# A nanobody against the molybdopterin synthase sulfur carrier subunit

A phenylalanine on a strand of the molybdopterin synthase sulfur carrier subunit, from the FCB group of bacteria, offered an aromatic ring for a binder to settle against. A 122-residue nanobody directed at this site was varied one mutation at a time, each made on the best design so far, called the template. All structures and outcomes described here were computed, and none was measured.

Target sequence: MRIIVKCFAGCKDAVGAASVEVDLPAGTTVGEAFAELVDAYPALASYDRSVMLAVNREYADRQSVLADGDELACIPPVSGGAESHPRR

Starting nanobody: EVQLVESGGGVVQPGGSLRLSCAASGFTIGDYFMYWYRQAAGIERELIASILDEDTTIYVDSVKGRFTISRDNSENTMYLQMNSLRAEDTGLYYCARNVPDDGSPLGYFLYWGQGTLVTVSS

Modelled complex:
């Protein structure tokens, strides 16, 4: 199956493109797909445990199964849900 | 100075609608990833919607199809249109902006507003 990977911010820098097409076995999960991306683009390894992943513009867990033609978005994490105040 | 001010919260019946606003100052809203989070009593804040580069919008499962995030760059304001509201949508709603990475490998920090309260009750 073929999917479209959309990369944002630091993930885009790691891949060197905003978008790439990837061929994957049928039944590949979101987590497995991201692992394949890390193998192809080693700079993504720093995001491996913390990246936010979305399928067709819906945040998805790593066990979600991908389908042919799906869009997988790779979005850098926000730090631990840390709180900050607007500066004055 | 960076400020985010939420408004538009209130009391509404189940099935009702509200439109929240997040007025931004001190930065250009279109240059940053923007988020809506909500916090129910006794629970951690949860991400519910994001608006990213090129106005790419992403939602969590529980709100997709009911909530719409958008922004108006001429007003420097982000919005959350909430339709088909349920009792479980009750909570304090925050907008947030990412903070540029200063060398951290973990990604971005967030600036938060003060929140606006949404109560869904009959």
């Amino acid at each position: 199956m073929r999917i479209i990977v959309k990369c944002f911010a630091g993930c885009k820098d790691a891949v060197g493109a905003a978008s790439v097409e990837v061929d994957l076995p049928a039944g590949t999960t979101v987590g497995e797909a991201f692992a394949e991306l890390v193998d192809a683009y080693p700079a993504l390894a720093s995001y491996d445990r913390s990246v936010m992943l979305a399928v067709n513009r819906e945040y998805a867990d790593r066990q979600s199964v991908l389908a042919d033609g799906d869009e997988l978005a790779c979005i850098p994490p926000v730090s631990g849900g840390a709180e900050s105040h607007p500066r004055r | 100075e960076v400020q985010l001010v939420e408004s538009g919260g209130g009391v509404v019946q189940p099935g009702g609608s509200l439109r929240l606003s997040c007025a931004a100052s001190g930065f250009t809203i279109g240059d940053y990833f923007m988020y809506w989070y909500r916090q129910a009593a006794g629970i951690e804040r949860e991400l519910i919607a994001s608006i990213l580069d090129e106005d790419t919008t992403i939602y969590v499962d529980s709100v997709k199809g009911r909530f719409t995030i958008s922004r108006d760059n001429s007003e420097n304001t982000m919005y959350l249109q909430m339709n088909s509201l349920r009792a479980e949508d009750t909570g304090l709603y925050y907008c947030a902006r990412n903070v540029p990475d200063d060398g951290s490998p973990l990604g971005y920090f967030l600036y938060w507003g003060q929140g606006t309260l949404v109560t869904v009750s009959s």

Numbering ran sequentially along each chain, without an antibody scheme. In the starting model, the phenylalanine, target F8, met binder F33 in CDR1 and L52, D53 and T56 in CDR2. Further along, CDR2 lay beside target R57 to Y59, while CDR3 followed the target's C-terminal loop.

## 1. L106P

Binder L106, in CDR3, only grazed target P77 and S79. Computed against the template, L106P was flat for binding. The proline made a similarly faint contact with target S46, suggesting that neither side chain contributed much. The starting design remained the template.

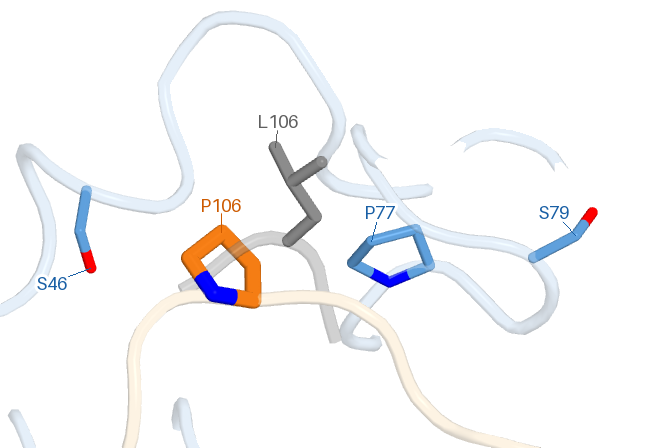
L106P is shown with the old side chain in gray, the new one in orange, and target S46, P77 and S79 in blue. Each close-up shows one of several predicted models, with close polar atoms joined by dashes; a bond that most other predictions lack is treated as absent in the text.

## 2. Y111F

Binder Y111, in CDR3, rested against target H85 and P86. With Y111F, which removed its hydroxyl, predicted binding stayed put. The phenylalanine had no lasting contact with the target, so the tyrosine's contacts were probably dispensable. The mutation was not kept.

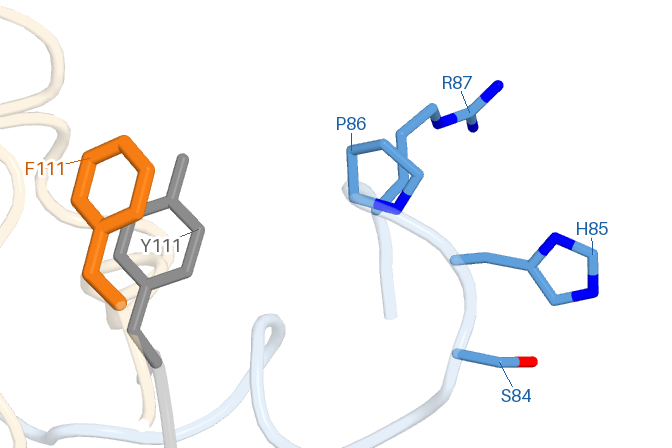
Y111F is shown with target S84, H85, P86 and R87.

## 3. T56Y

Binder T56, in CDR2, touched only target F8. Predicted binding after T56Y was far better than that of the template. The tyrosine kept the F8 contact, reached target R57, E71 and A73, and formed a hydrogen bond to E71. Its ring probably covered surface that threonine was too short to reach, while carrying a hydroxyl out to the carboxylate. This candidate became the template.

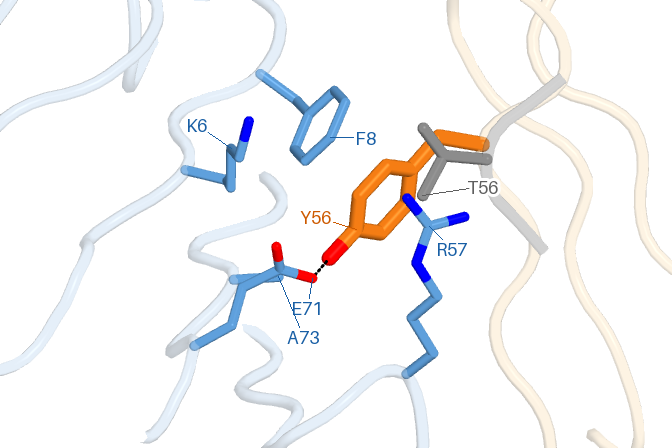
T56Y is shown with target K6, F8, R57, E71 and A73.

## 4. P105S

Binder P105, in CDR3, had no persistent partner on the target. The P105S variant kept its predicted affinity. Serine found no partner either, although the binder sat somewhat differently. Proline's restraint on the backbone was apparently unnecessary here, and the template was unchanged.

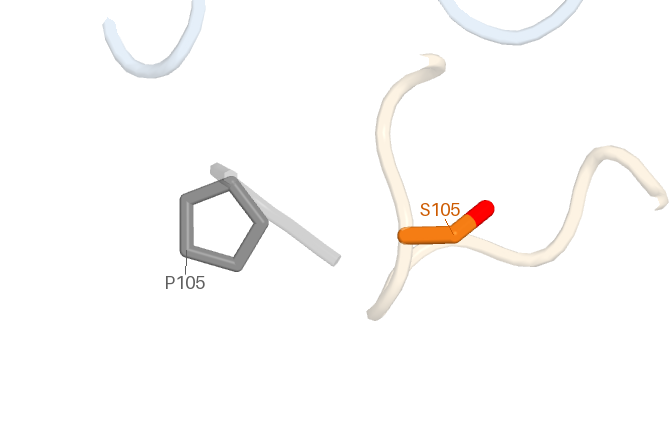
P105S is shown with the old binder laid onto the new pose and no target residue near enough to draw.

## 5. S50M

Binder S50, in CDR2, lay against target Y59 and formed a hydrogen bond with it. Under S50M, modelled binding to the target was far worse. Methionine lost both interactions and touched target M52 instead. The position probably suited a small polar group, for which a longer hydrophobic chain was a poor substitute, though the missing hydroxyl and added bulk could not be separated as causes. The template kept S50.

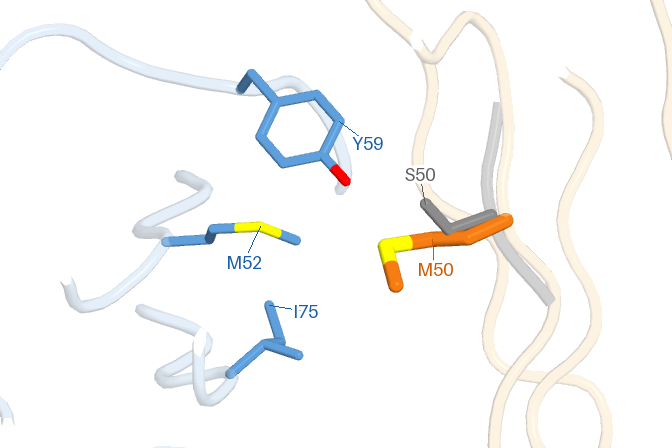
S50M is shown with target M52, Y59 and I75.

## 6. Y56E

Binder Y56 contacted target F8, R57, E71 and A73. Variant Y56E, assessed against the target, showed a large loss in predicted affinity. The binder could not be placed reliably, so no new contacts could be read. Losing the ring and bringing a negative charge near target E71 were plausible causes. The candidate was dropped.

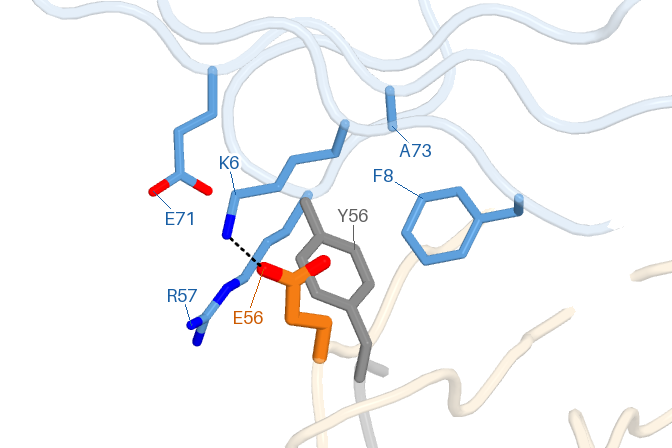
Y56E is shown with target K6, F8, R57, E71 and A73.

## 7. G107Y

Binder G107, in CDR3, just brushed target P77. Compared with the template, G107Y came out flat for computed binding. The tyrosine made fuller contact with P77, as aromatic rings often do with proline. Any benefit may have been too small to matter, or offset by the loss of glycine's flexibility. The template kept G107.

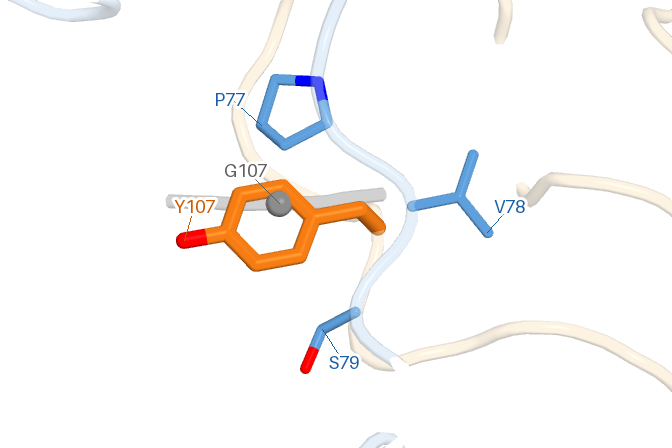
G107Y is shown with target P77, V78 and S79.

## 8. D53F

In the current template, binder D53 in CDR2 touched target F8 and formed a salt bridge with target K12. With D53F, predicted binding went down. The phenylalanine held on to neither residue, and a new contact between binder P105 and target S46 did not compensate. Losing the charge pair was a likely cause: proximity to F8 was not enough to make a ring useful. D53 stayed.

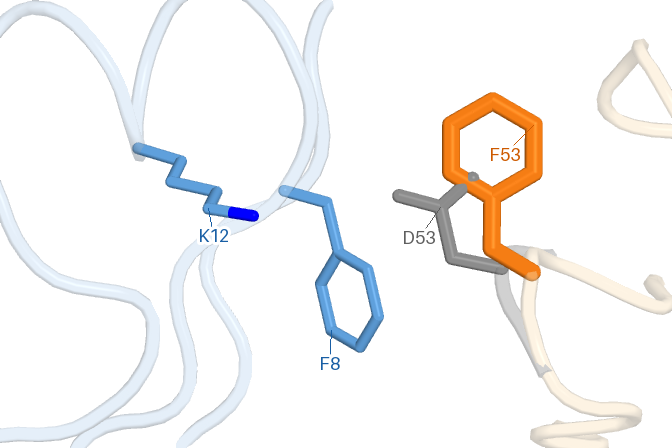
D53F is shown with target F8 and K12.

## 9. Y56N

Binder Y56 spanned the patch from target F8 to E71. After Y56N, predicted binding was far worse than that of the template. Asparagine still touched F8 and gained a hydrogen bond to target K6, but lost target R57, E71 and A73. A short, neutral hydrogen-bonding group apparently could not replace the ring's reach. The tyrosine was retained.

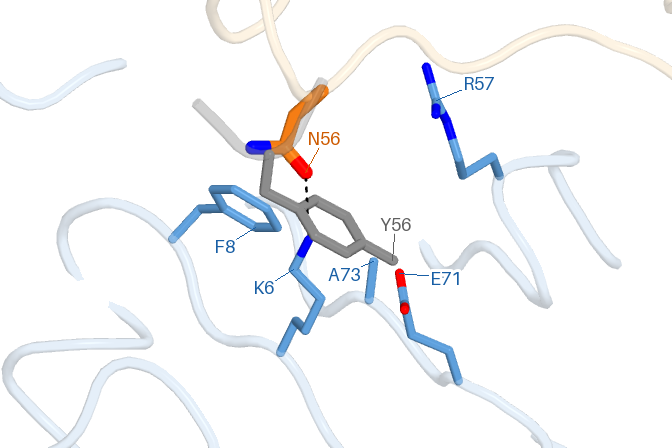
Y56N is shown with target K6, F8, R57, E71 and A73.

## 10. F33W

Binder F33, in CDR1, sat against target F8 and A9. The F33W variant held its affinity in the prediction. Tryptophan preserved those contacts and added target I75, P76 and V78 as the binder repositioned. The site seemed to tolerate a larger ring without rewarding it, so F33 remained.

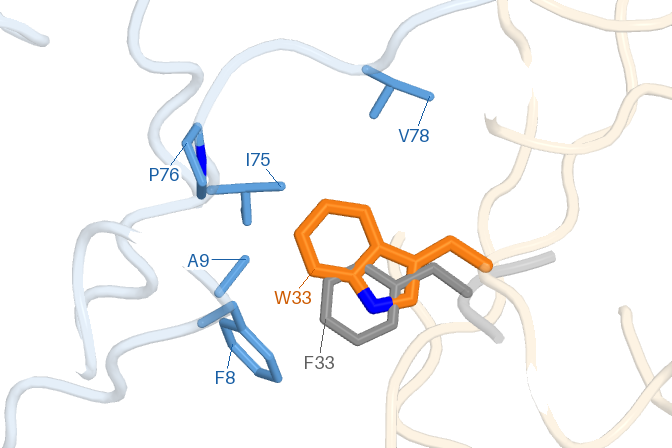
F33W is shown with target F8, A9, I75, P76 and V78.

## 11. T57S

Binder T57, in CDR2, made only glancing contact with target R57. Under T57S, predicted binding was essentially unaffected. The binder's placement changed, but serine skimmed the same arginine, suggesting that threonine's methyl group did little. The mutation was not carried forward.

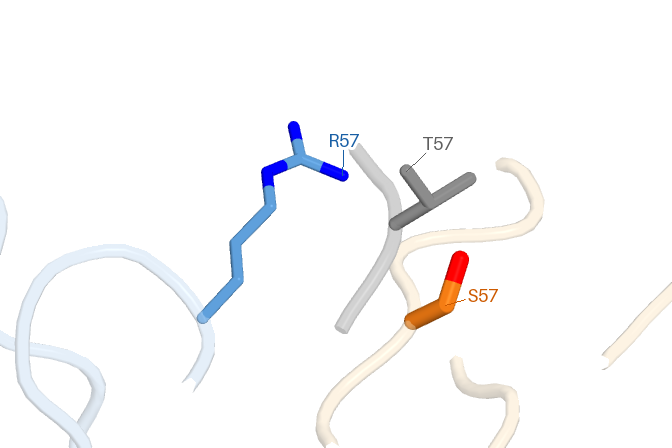
T57S is shown with target R57.

## 12. M34Q

Binder M34, in CDR1, made no sustained contact with the target. Variant M34Q showed a gain in predicted affinity. Glutamine did not engage the target either, but binder framework residue W112 gained a hydrogen bond to the backbone of target G81. The side chain at this position usually points into a nanobody's core, so an indirect effect was possible, although the contacts did not establish a cause. This candidate, T56Y+M34Q relative to the start, became the template.

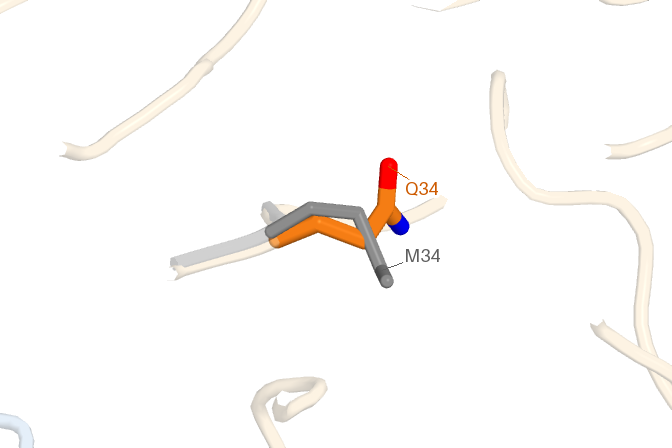
M34Q is shown with no target residue close enough to draw.

## 13. Y59N

Binder Y59, in CDR2, formed backbone-to-backbone hydrogen bonds with target R57 and Y59. Modelled binding after Y59N was worse than that of the template. The backbone pairing survived, but binder K64 lost its hydrogen bond to the backbone of target N56. Binder Y111 also left target P86, and binder W112 lost its bond to target G81. The tyrosine may have supported the surrounding structure in a way asparagine could not. It stayed in the template.

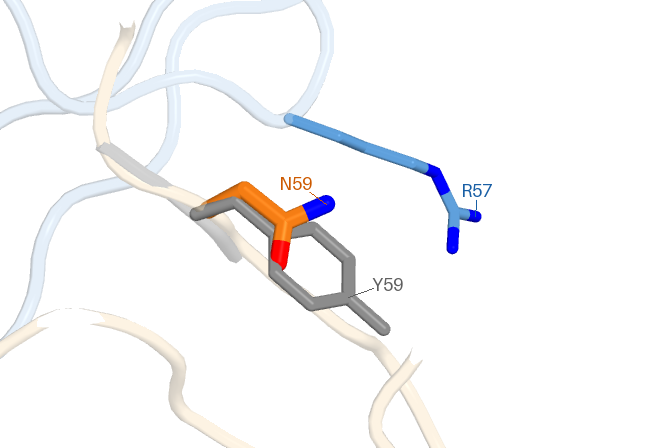
Binder mutation Y59N is shown with target R57.

## 14. Y56T

Binder Y56 now touched target K6 as well as F8, R57, E71 and A73. The Y56T variant, which restored the starting residue, lost predicted affinity. Threonine reached only F8, and a backbone hydrogen bond gained between binder Y108 and target S79 did not make up the difference. The tyrosine's broader coverage thus appeared to matter with M34Q present too, and the reversion was discarded.

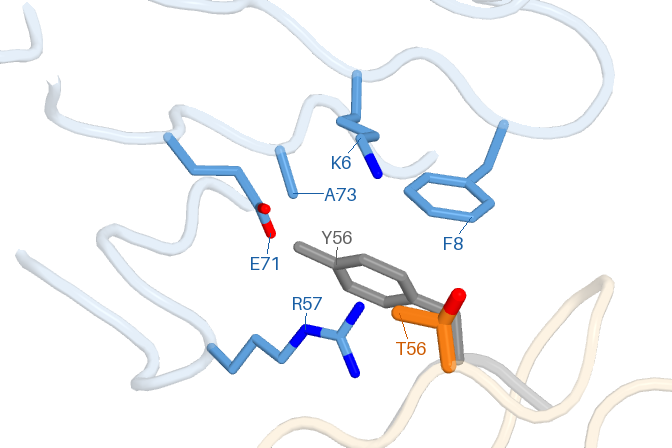
Y56T is shown with target K6, F8, R57, E71 and A73.

## 15. Y111L

In this template, binder Y111 leaned on target P86. Under Y111L, computed binding was about the same. Leucine made no stable contact, the binder moved, and binder W112 lost both its hydrogen bond and its packing with target G81. This argued against that bond as the sole explanation for the effect of M34Q or Y59N. The template stood.

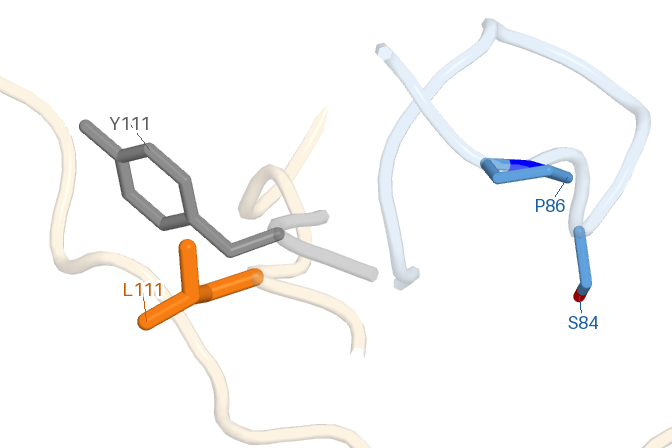
Y111L is shown with target S84 and P86.

## 16. Y59H

Binder Y59 paired with target R57 and Y59 through the main chain. Variant Y59H showed no appreciable change in predicted affinity. Histidine kept that pairing, and only the contact between binder Y108 and target P77 disappeared. Since histidine served where asparagine had not, an aromatic ring may have helped hold this region in shape. The mutation was not adopted.

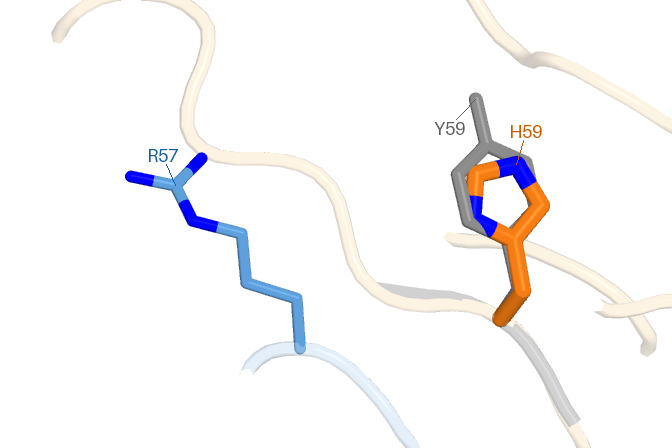
Binder mutation Y59H is shown with target R57.

## 17. Y56D

Binder Y56 lay among target K6, F8, R57, E71 and A73, with its hydrogen bond to E71. Computed against the template, Y56D was strongly negative for binding. Aspartate touched F8 and formed salt bridges with K6 and R57, but lost E71 and A73, while binder W112 lost its bond to target G81. Charged groups must shed water to pair, and these salt bridges probably repaid too little to replace the ring and its hydroxyl. The template kept Y56.

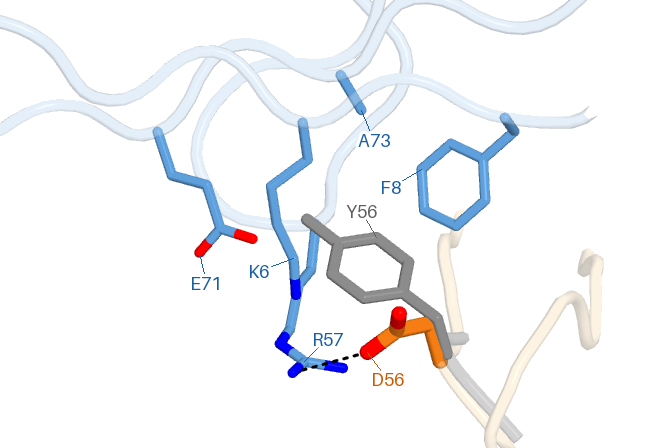
Y56D is shown with target K6, F8, R57, E71 and A73.

## The resulting design

The best design was T56Y+M34Q. Its predicted binding was far better than that of the starting nanobody, and its interface was modelled with moderate confidence.

Final nanobody: EVQLVESGGGVVQPGGSLRLSCAASGFTIGDYFQYWYRQAAGIERELIASILDEDYTIYVDSVKGRFTISRDNSENTMYLQMNSLRAEDTGLYYCARNVPDDGSPLGYFLYWGQGTLVTVSS

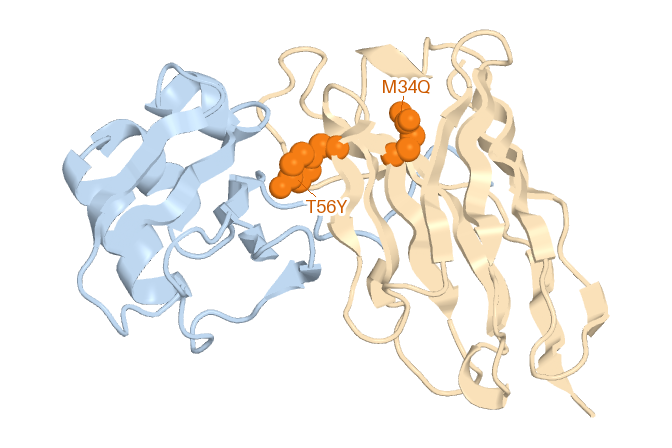
The whole final complex is shown with the target in pale blue, the binder in pale orange, and the side chains changed by T56Y+M34Q as orange spheres.

## What this target wants from a binder

The predictions favored an interface carried by CDR2. Binder position 56 did best with tyrosine, which covered target F8 and its neighbors and hydrogen-bonded to target E71. Binder position 50 favored a small hydroxyl-bearing residue beside target Y59, and position 53 an acid near target K12. Binder I58 packed broadly and binder K64 paired with target E58, but neither was varied.

Either aromatic residue tried served at binder position 33, and likewise at 59. Glutamine was favored over methionine at binder position 34, for unclear reasons. The CDR3 mutations, at 105, 106, 107 and 111, made little difference.

The changes to avoid in the binder, according to the predictions, were threonine, asparagine or an acid at 56, a large hydrophobic residue at 50 or 53, and asparagine at 59. Added contacts, even salt bridges, were not in themselves a reliable sign of stronger predicted binding.